The target is a cupin type-2 domain-containing protein from Pezizomycotina fungi; the sequence shown may be a single domain of it.

Target sequence: MPMSIIRNSRGTGKTTSKAPSDRFTGDVWVDSAFSDGKLTMANVTFTPCARTNWHTHEHGQFLQIIAGSGWICDKGEEPQLVKVGDLVWCPPGTTHWHGASAGSYMTHLAIGFGKAEWHEAVPDEDYSKAE

The binder is a 64-residue minibinder that meets the target with two helices.

Starting sequence: MTKKERRAALLRGLLNQAIRIAAKSKSKEEFDREFDKLLEALKLWRKGTDESDEKVMKYLREAN

The predicted pose of the binder on its target:
Amino acid sequence: MPMSIIRNSRGTGKTTSKAPSDRFTGDVWVDSAFSDGKLTMANVTFTPCARTNWHTHEHGQFLQIIAGSGWICDKGEEPQLVKVGDLVWCPPGTTHWHGASAGSYMTHLAIGFGKAEWHEAVPDEDYSKAE
Amino acid sequence: MTKKERRAALLRGLLNQAIRIAAKSKSKEEFDREFDKLLEALKLWRKGTDESDEKVMKYLREAN
Repeated sequence: MPMSIIRNSRGTGKTTSKAPSDRFTGDVWVDSAFSDGKLTMANVTFTPCARTNWHTHEHGQFLQIIAGSGWICDKGEEPQLVKVGDLVWCPPGTTHWHGASAGSYMTHLAIGFGKAEWHEAVPDEDYSKAE
Repeated sequence: MTKKERRAALLRGLLNQAIRIAAKSKSKEEFDREFDKLLEALKLWRKGTDESDEKVMKYLREAN
């Protein structure tokens, strides 16, 4: 079988987009590779302290940390430090956030399965608990 | 290989298949059909039984 390549926005000459402020805190940049209502693939770059709102993925979300370091946190659980090379499975139906640490940026691949549902922002006070 | 390692390998296979479907589908109808098969395999992987994992492995062999 021949190999398959999915080019993200940088690989096609299109611009990196800024993530929307009603779903993210801080500066977050997105290089989309694929987007359909059932499946999304993007490289997402977070500046220090930047992070998602609380959110869910109907059928789960896969993350691979490509650069830097940051945090992932299931609601009601302790934040977990993630670093380059780490692979993360976010199970369906759980509410979580992820973002960069205060001392680093973070880039990860995100593959989202099914519909995402976005909730409230993570306030600085709650984010600081990871640090 | 531990059960945890085998299950991680199955998940990686499913993610590779998502890449293939996204790259190779020529129409929305073809994408939707192939995505529905992938989603069923992901649901089986989530069950995590030996029987459901074997079905995931069969799906991956046939998809390649």

The site lies mainly on the target's strands, where F34, L39, M41, F62, L87, W89, I111 and F113 form a hydrophobic surface, accompanied by the charged D36 and K38 and the loop prolines P91 and P92. All structures and binding outcomes here are computed, not measured. Each variant is built from and compared with the parent sequence, the best design so far.

## Variant 1: L42F

Binder L42, in the second helix, rests against target W89 and F113. With phenylalanine, predicted affinity is lower. The variant has no reliable pose, so crowding by the larger ring is only a guess.

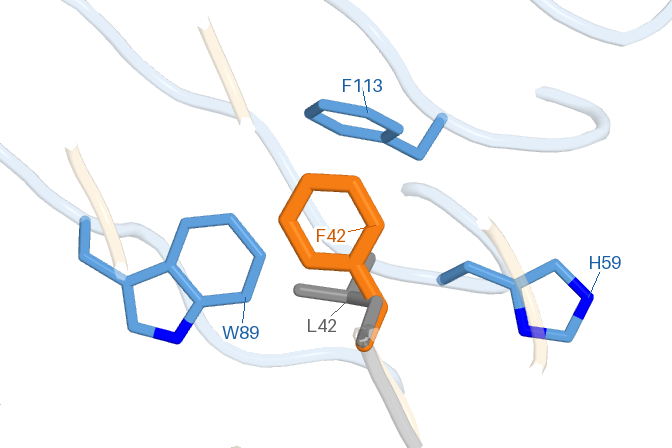
L42F laid onto the parent's pose, with the old side chain gray, the new one orange, and target H59, W89 and F113 blue. The close-ups each come from a single predicted structure, whose polar contacts are dashed; some don't hold up in repeat predictions, and the text doesn't count them.

## Variant 2: L42M

The same leucine, against target W89 and F113, becomes methionine. The variant ranks about level, and leucine stays. Its placement is uncertain, but a flexible chain may be easier to accommodate than a ring.

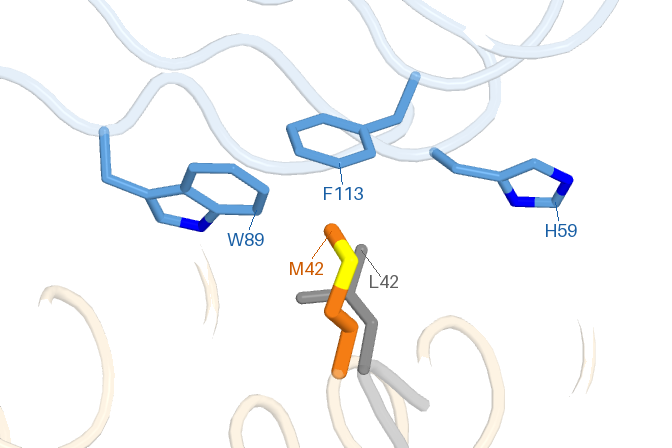
L42M beside target H59, W89 and F113.

## Variant 3: R46M

Binder R46, one helical turn further on, touches target P92. Methionine makes predicted binding stronger and enters the parent sequence. It keeps P92 and adds target W89, although binder L11 loses that tryptophan. An uncharged side chain probably suits these nonpolar rings better.

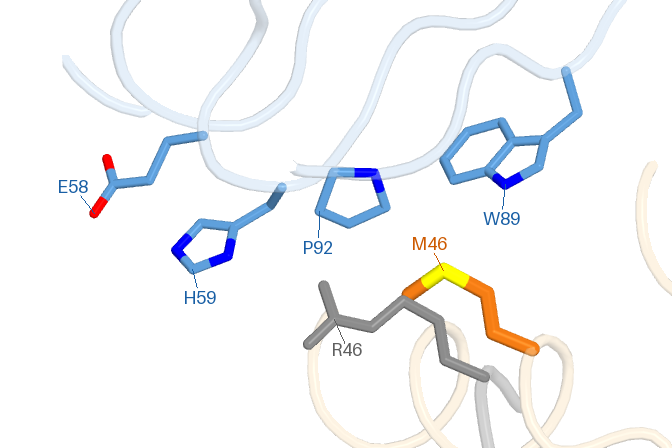
R46M with target E58, H59, W89 and P92.

## Variant 4: D36F

Binder D36, in the second helix, only grazes target K38. The replacement is inferior by the score. No dependable pose emerges; removing a negative charge near the lysine may be the cost.

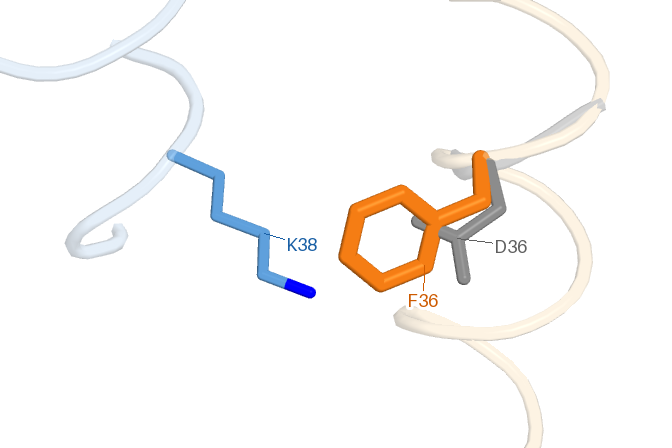
Binder D36F laid onto the parent's pose near target K38.

## Variant 5: N64G

The binder's last residue, N64, brushes target M1. Predicted affinity is essentially unchanged, and the parent sequence stands. Glycine makes equally little contact, suggesting that this end contributes little.

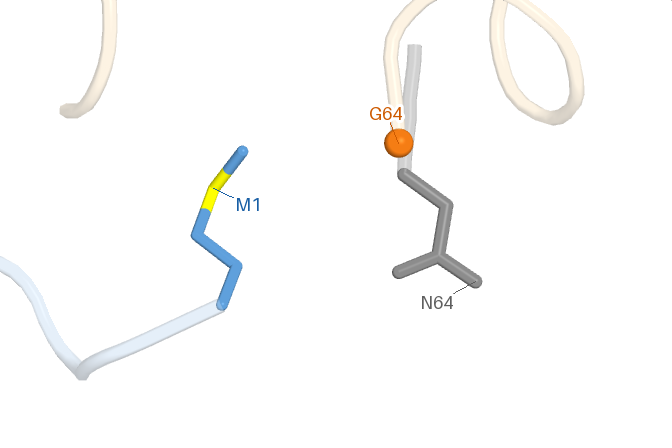
N64G near target M1.

## Variant 6: L38Y

Binder L38, in the second helix, has marginal contact with target F113. The modelled interaction gets weaker with tyrosine. The new ring does settle against F113, so the contacts do not explain the loss.

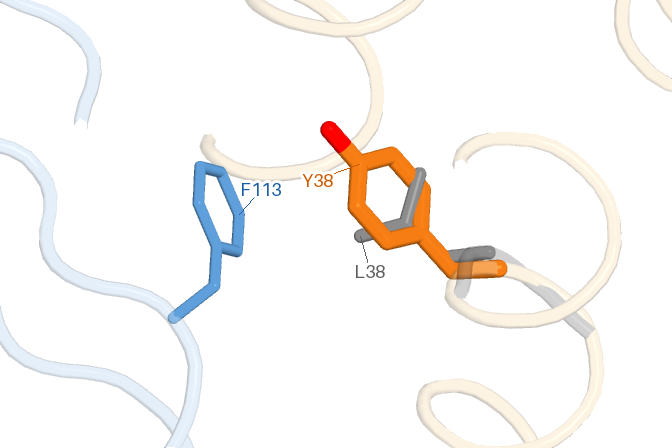
L38Y beside target F113.

## Variant 7: L42F

Phenylalanine again replaces the binder leucine touching target W89 and F113, now with M46 present. Predicted binding is much weaker. The pose is again unresolved, but losses in two backgrounds suggest a poor fit for this ring.

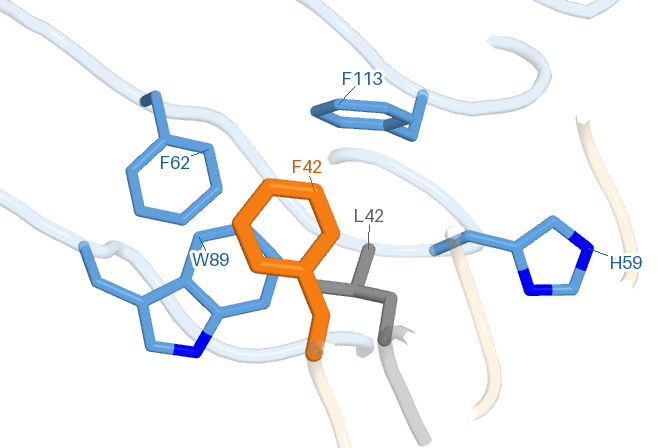
L42F among target H59, F62, W89 and F113.

## Variant 8: L11Y + F31Y

Binder L11, in the first helix, touches target F62; binder F31, in the second, lies against target F34, D36 and L39. The pair ranks lower.

Y11 adds packing with target W89 and hydrogen bonds to the V88 and W89 backbone. Y31 hydrogen-bonds to target D36 and trades F34 for K38, while binder K28 loses its salt bridge to D36. The new bonds may not repay the cost of taking hydroxyls out of water, though neither replacement is isolated here.

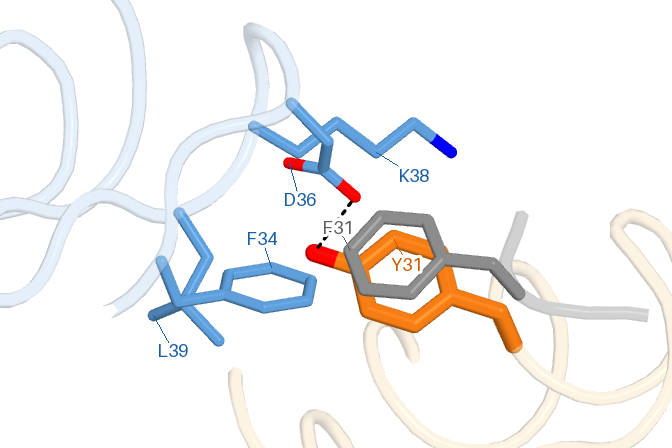
F31Y with target F34, D36, K38 and L39.

## Variant 9: L38I

Binder L38, just reaching target F113, becomes its isomer. Predicted affinity is lower. The contact stays faint and offers no explanation; isoleucine's lower helix propensity could matter.

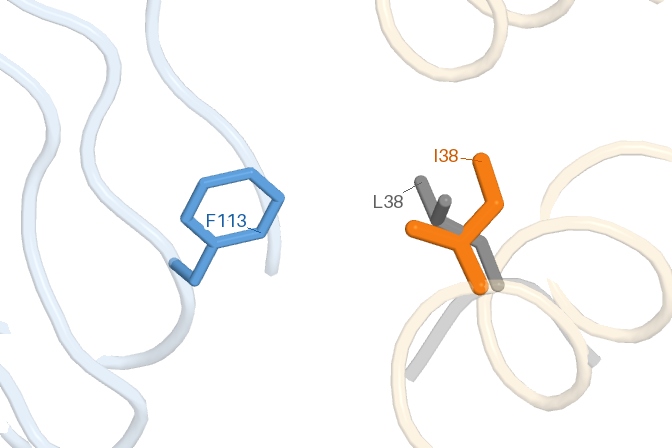
L38I near target F113.

## Variant 10: D32E

Binder D32, in the second helix, forms a salt bridge with target K38 close to the like-charged target D36. Glutamate ranks far lower. The complex cannot be modelled confidently, but a longer acid may sit badly between the attracting and repelling charges.

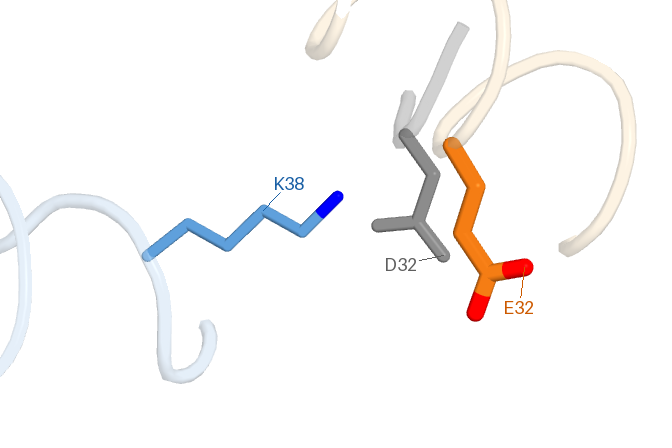
D32E beside target K38.

## Variant 11: K24F + F35L

Binder K24, in the first helix, grazes target S4, and binder F35, in the second, contacts target K38, L39 and F113. The modelled interaction gets much stronger, and both replacements are carried forward.

F24 only brushes target R10, while L35 keeps the old partners. Binder L11 gains target L87 and W89, binder A18 gains target I111, and binder I19 and A23 leave target I6. The smaller leucine may let the helices seat better, but this pair alone cannot assign credit.

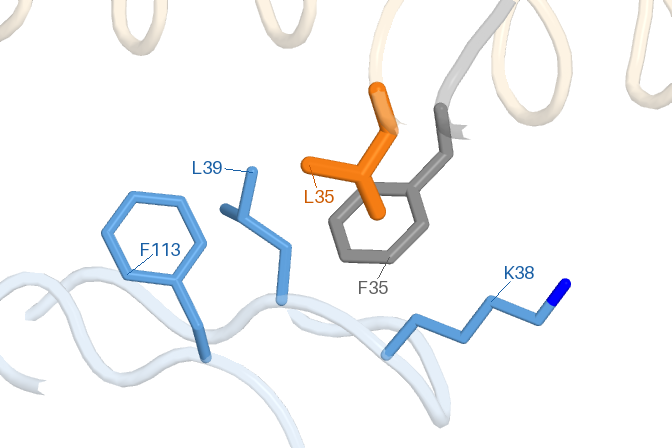
F35L against target K38, L39 and F113.

## Variant 12: L14Y + L38I

Binder L14, in the first helix, skims target F62, and binder L38 now rests on target F113. The variant is far inferior by the score. There is no trustworthy pose to inspect. L38I loses alone in an earlier background, so tyrosine need not account for the whole drop.

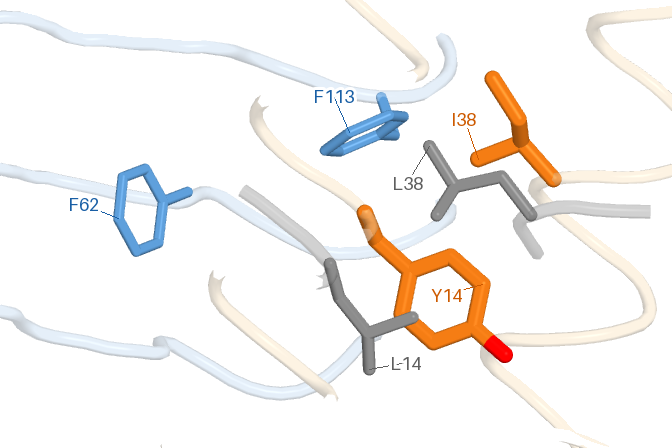
L14Y + L38I with target F62 and F113.

## Variant 13: A23R

Binder A23, in the first helix, makes a backbone hydrogen bond to target R10. Predicted affinity is higher with arginine, which joins the parent sequence. R23 lies against target M41, and binder L15 exchanges target I111 for Q64. No salt bridge appears, so the gain plausibly comes from packing by arginine's long chain.

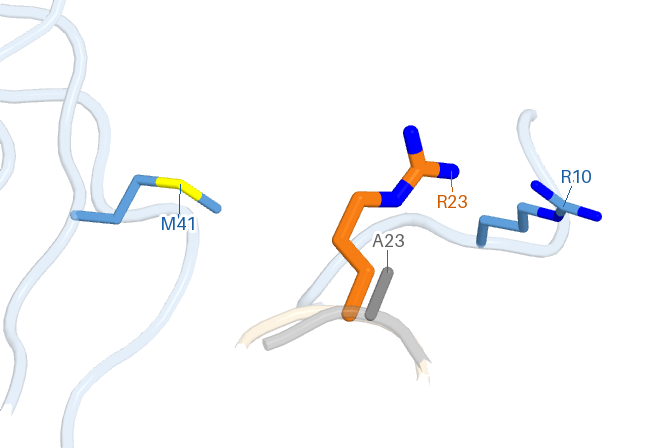
A23R with target R10 and M41.

## Variant 14: K28Y + F31R

In the second helix, binder K28 pairs with target D36, and binder F31 covers target F34, D36 and L39. Predicted binding is weaker. Y28 hardly reaches the target; R31 takes over the salt bridge and keeps F34 but loses L39. Binder A22 also loses target F34. Moving the charge seems to cost nonpolar packing.

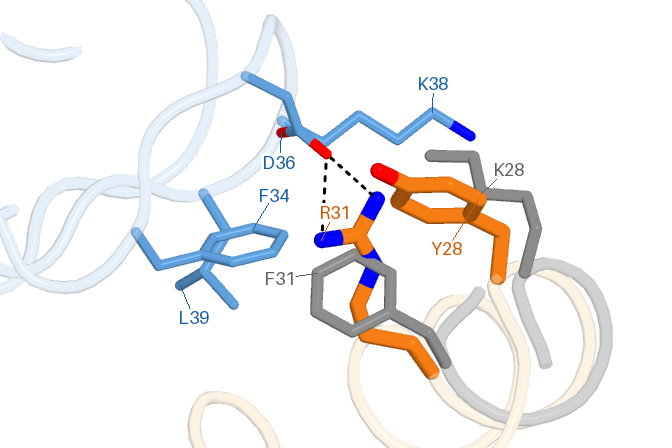
K28Y + F31R among target F34, D36, K38 and L39.

## Variant 15: F24T + F31Y

Binder F24 lightly touches target R10, and binder F31 sits on target F34, D36 and L39. This combination ranks far lower. T24 grazes target S4, Y31 hydrogen-bonds to target D36 but loses L39, and the first helix rearranges its contacts, with L11 leaving target L87. Either replacement could be responsible.

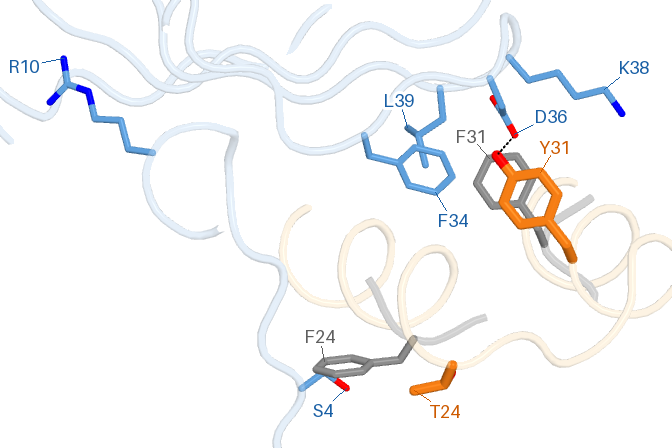
F24T + F31Y with target S4, R10, F34, D36 and L39.

## Variant 16: L11Y

Binder L11 now nestles among target F62, L87 and W89. With tyrosine alone, the modelled interaction gets much weaker. Y11 keeps those partners and hydrogen-bonds to the backbone of target V88, but binder L15 loses target Q64. Extra bulk or a buried hydroxyl probably outweighs the new bond.

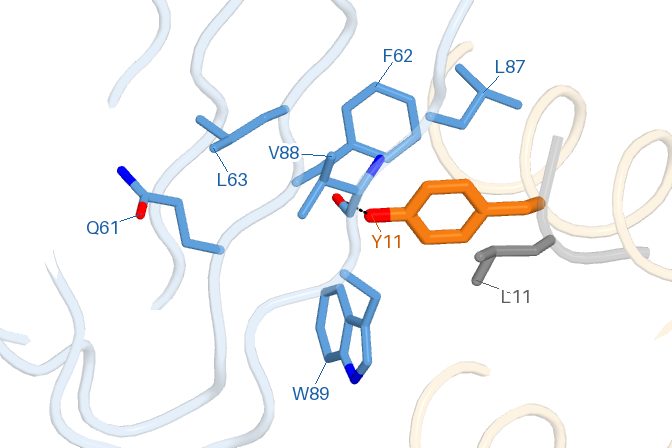
L11Y among target F62, L87, V88 and W89.

## Variant 17: L35F

Binder L35, against target K38, L39 and F113, returns to phenylalanine. Predicted affinity is much lower. The ring keeps the same partners, but binder L39 loses target F113 and binder M46 loses target P91. It may prop the helix away, which supports a major role for F35L in variant 11.

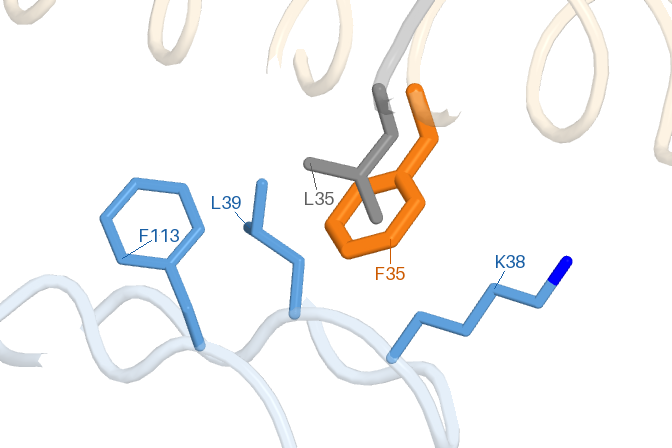
L35F against target K38, L39 and F113.

## Variant 18: L39M

Binder L39, in the second helix, contacts target H59 and F113. Methionine is about equal by the score and is not kept. It holds F113 without H59, suggesting some tolerance here.

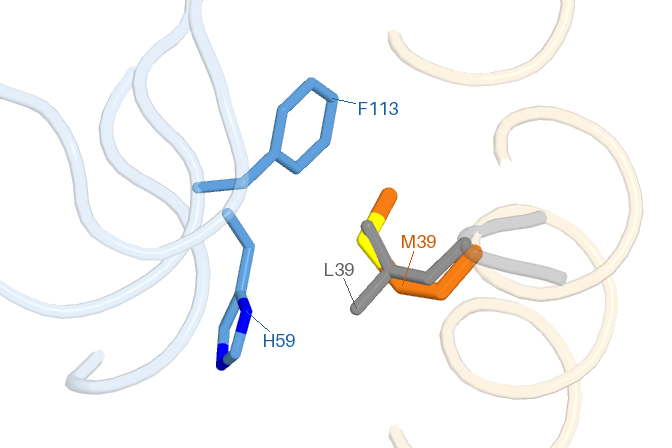
Binder L39M beside target H59 and F113.

## Variant 19: R12P + F24W

Binder R12, in the first helix, hydrogen-bonds to the backbone of target G85 and leans on L87; binder F24 skims target R10. Predicted binding is weaker. P12 keeps L87 but loses the hydrogen bond, and W24 finds no lasting contact. Proline may also disturb the helix, though its effect is not isolated.

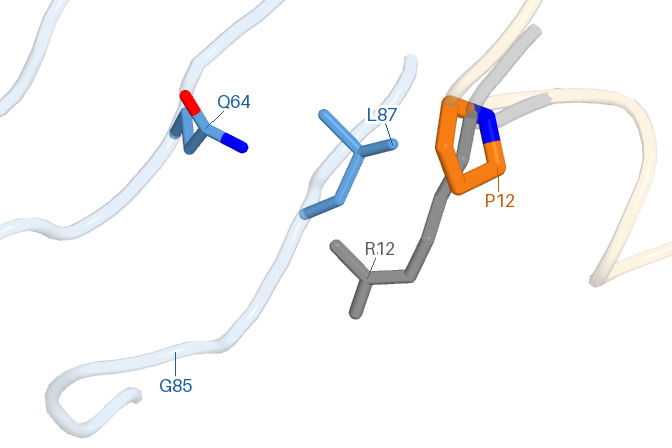
R12P near target Q64, G85 and L87.

## Final design

The best design is variant 13, carrying A23R + K24F + F35L + R46M. It ranks far higher than the start, and its interface is predicted with confidence.

Final sequence: MTKKERRAALLRGLLNQAIRIARFSKSKEEFDRELDKLLEALKLWMKGTDESDEKVMKYLREAN

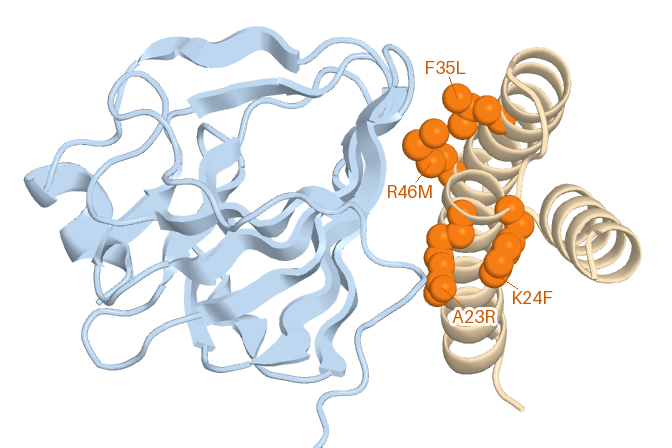
The final complex, with the target pale blue, the binder pale orange, and side chains changed from the start as orange spheres.

## What the target wants

The predictions favor aliphatic side chains against the target's aromatic surface. Binder L11, L15, A18, L35, L38, L39 and L42 cover the region of target F62, W89 and F113, and methionine at binder 46 extends that packing to the proline loop. Leucine is strongly preferred to phenylalanine at binder 35.

Around target F34 and M41, the favored arrangement is binder A22, a long arginine at 23 and phenylalanine at 31, although 31 is never varied alone. Binder K28 and D32 pair with target D36 and K38, and binder R12 bonds to the target backbone. The value of binder F24 remains unresolved.

The predictions disfavor tyrosine at binder 11, phenylalanine at 35, 36 or 42, tyrosine or isoleucine at 38, and glutamate at 32. On this surface, a side chain's fit appears to matter more than an extra contact or hydrogen bond.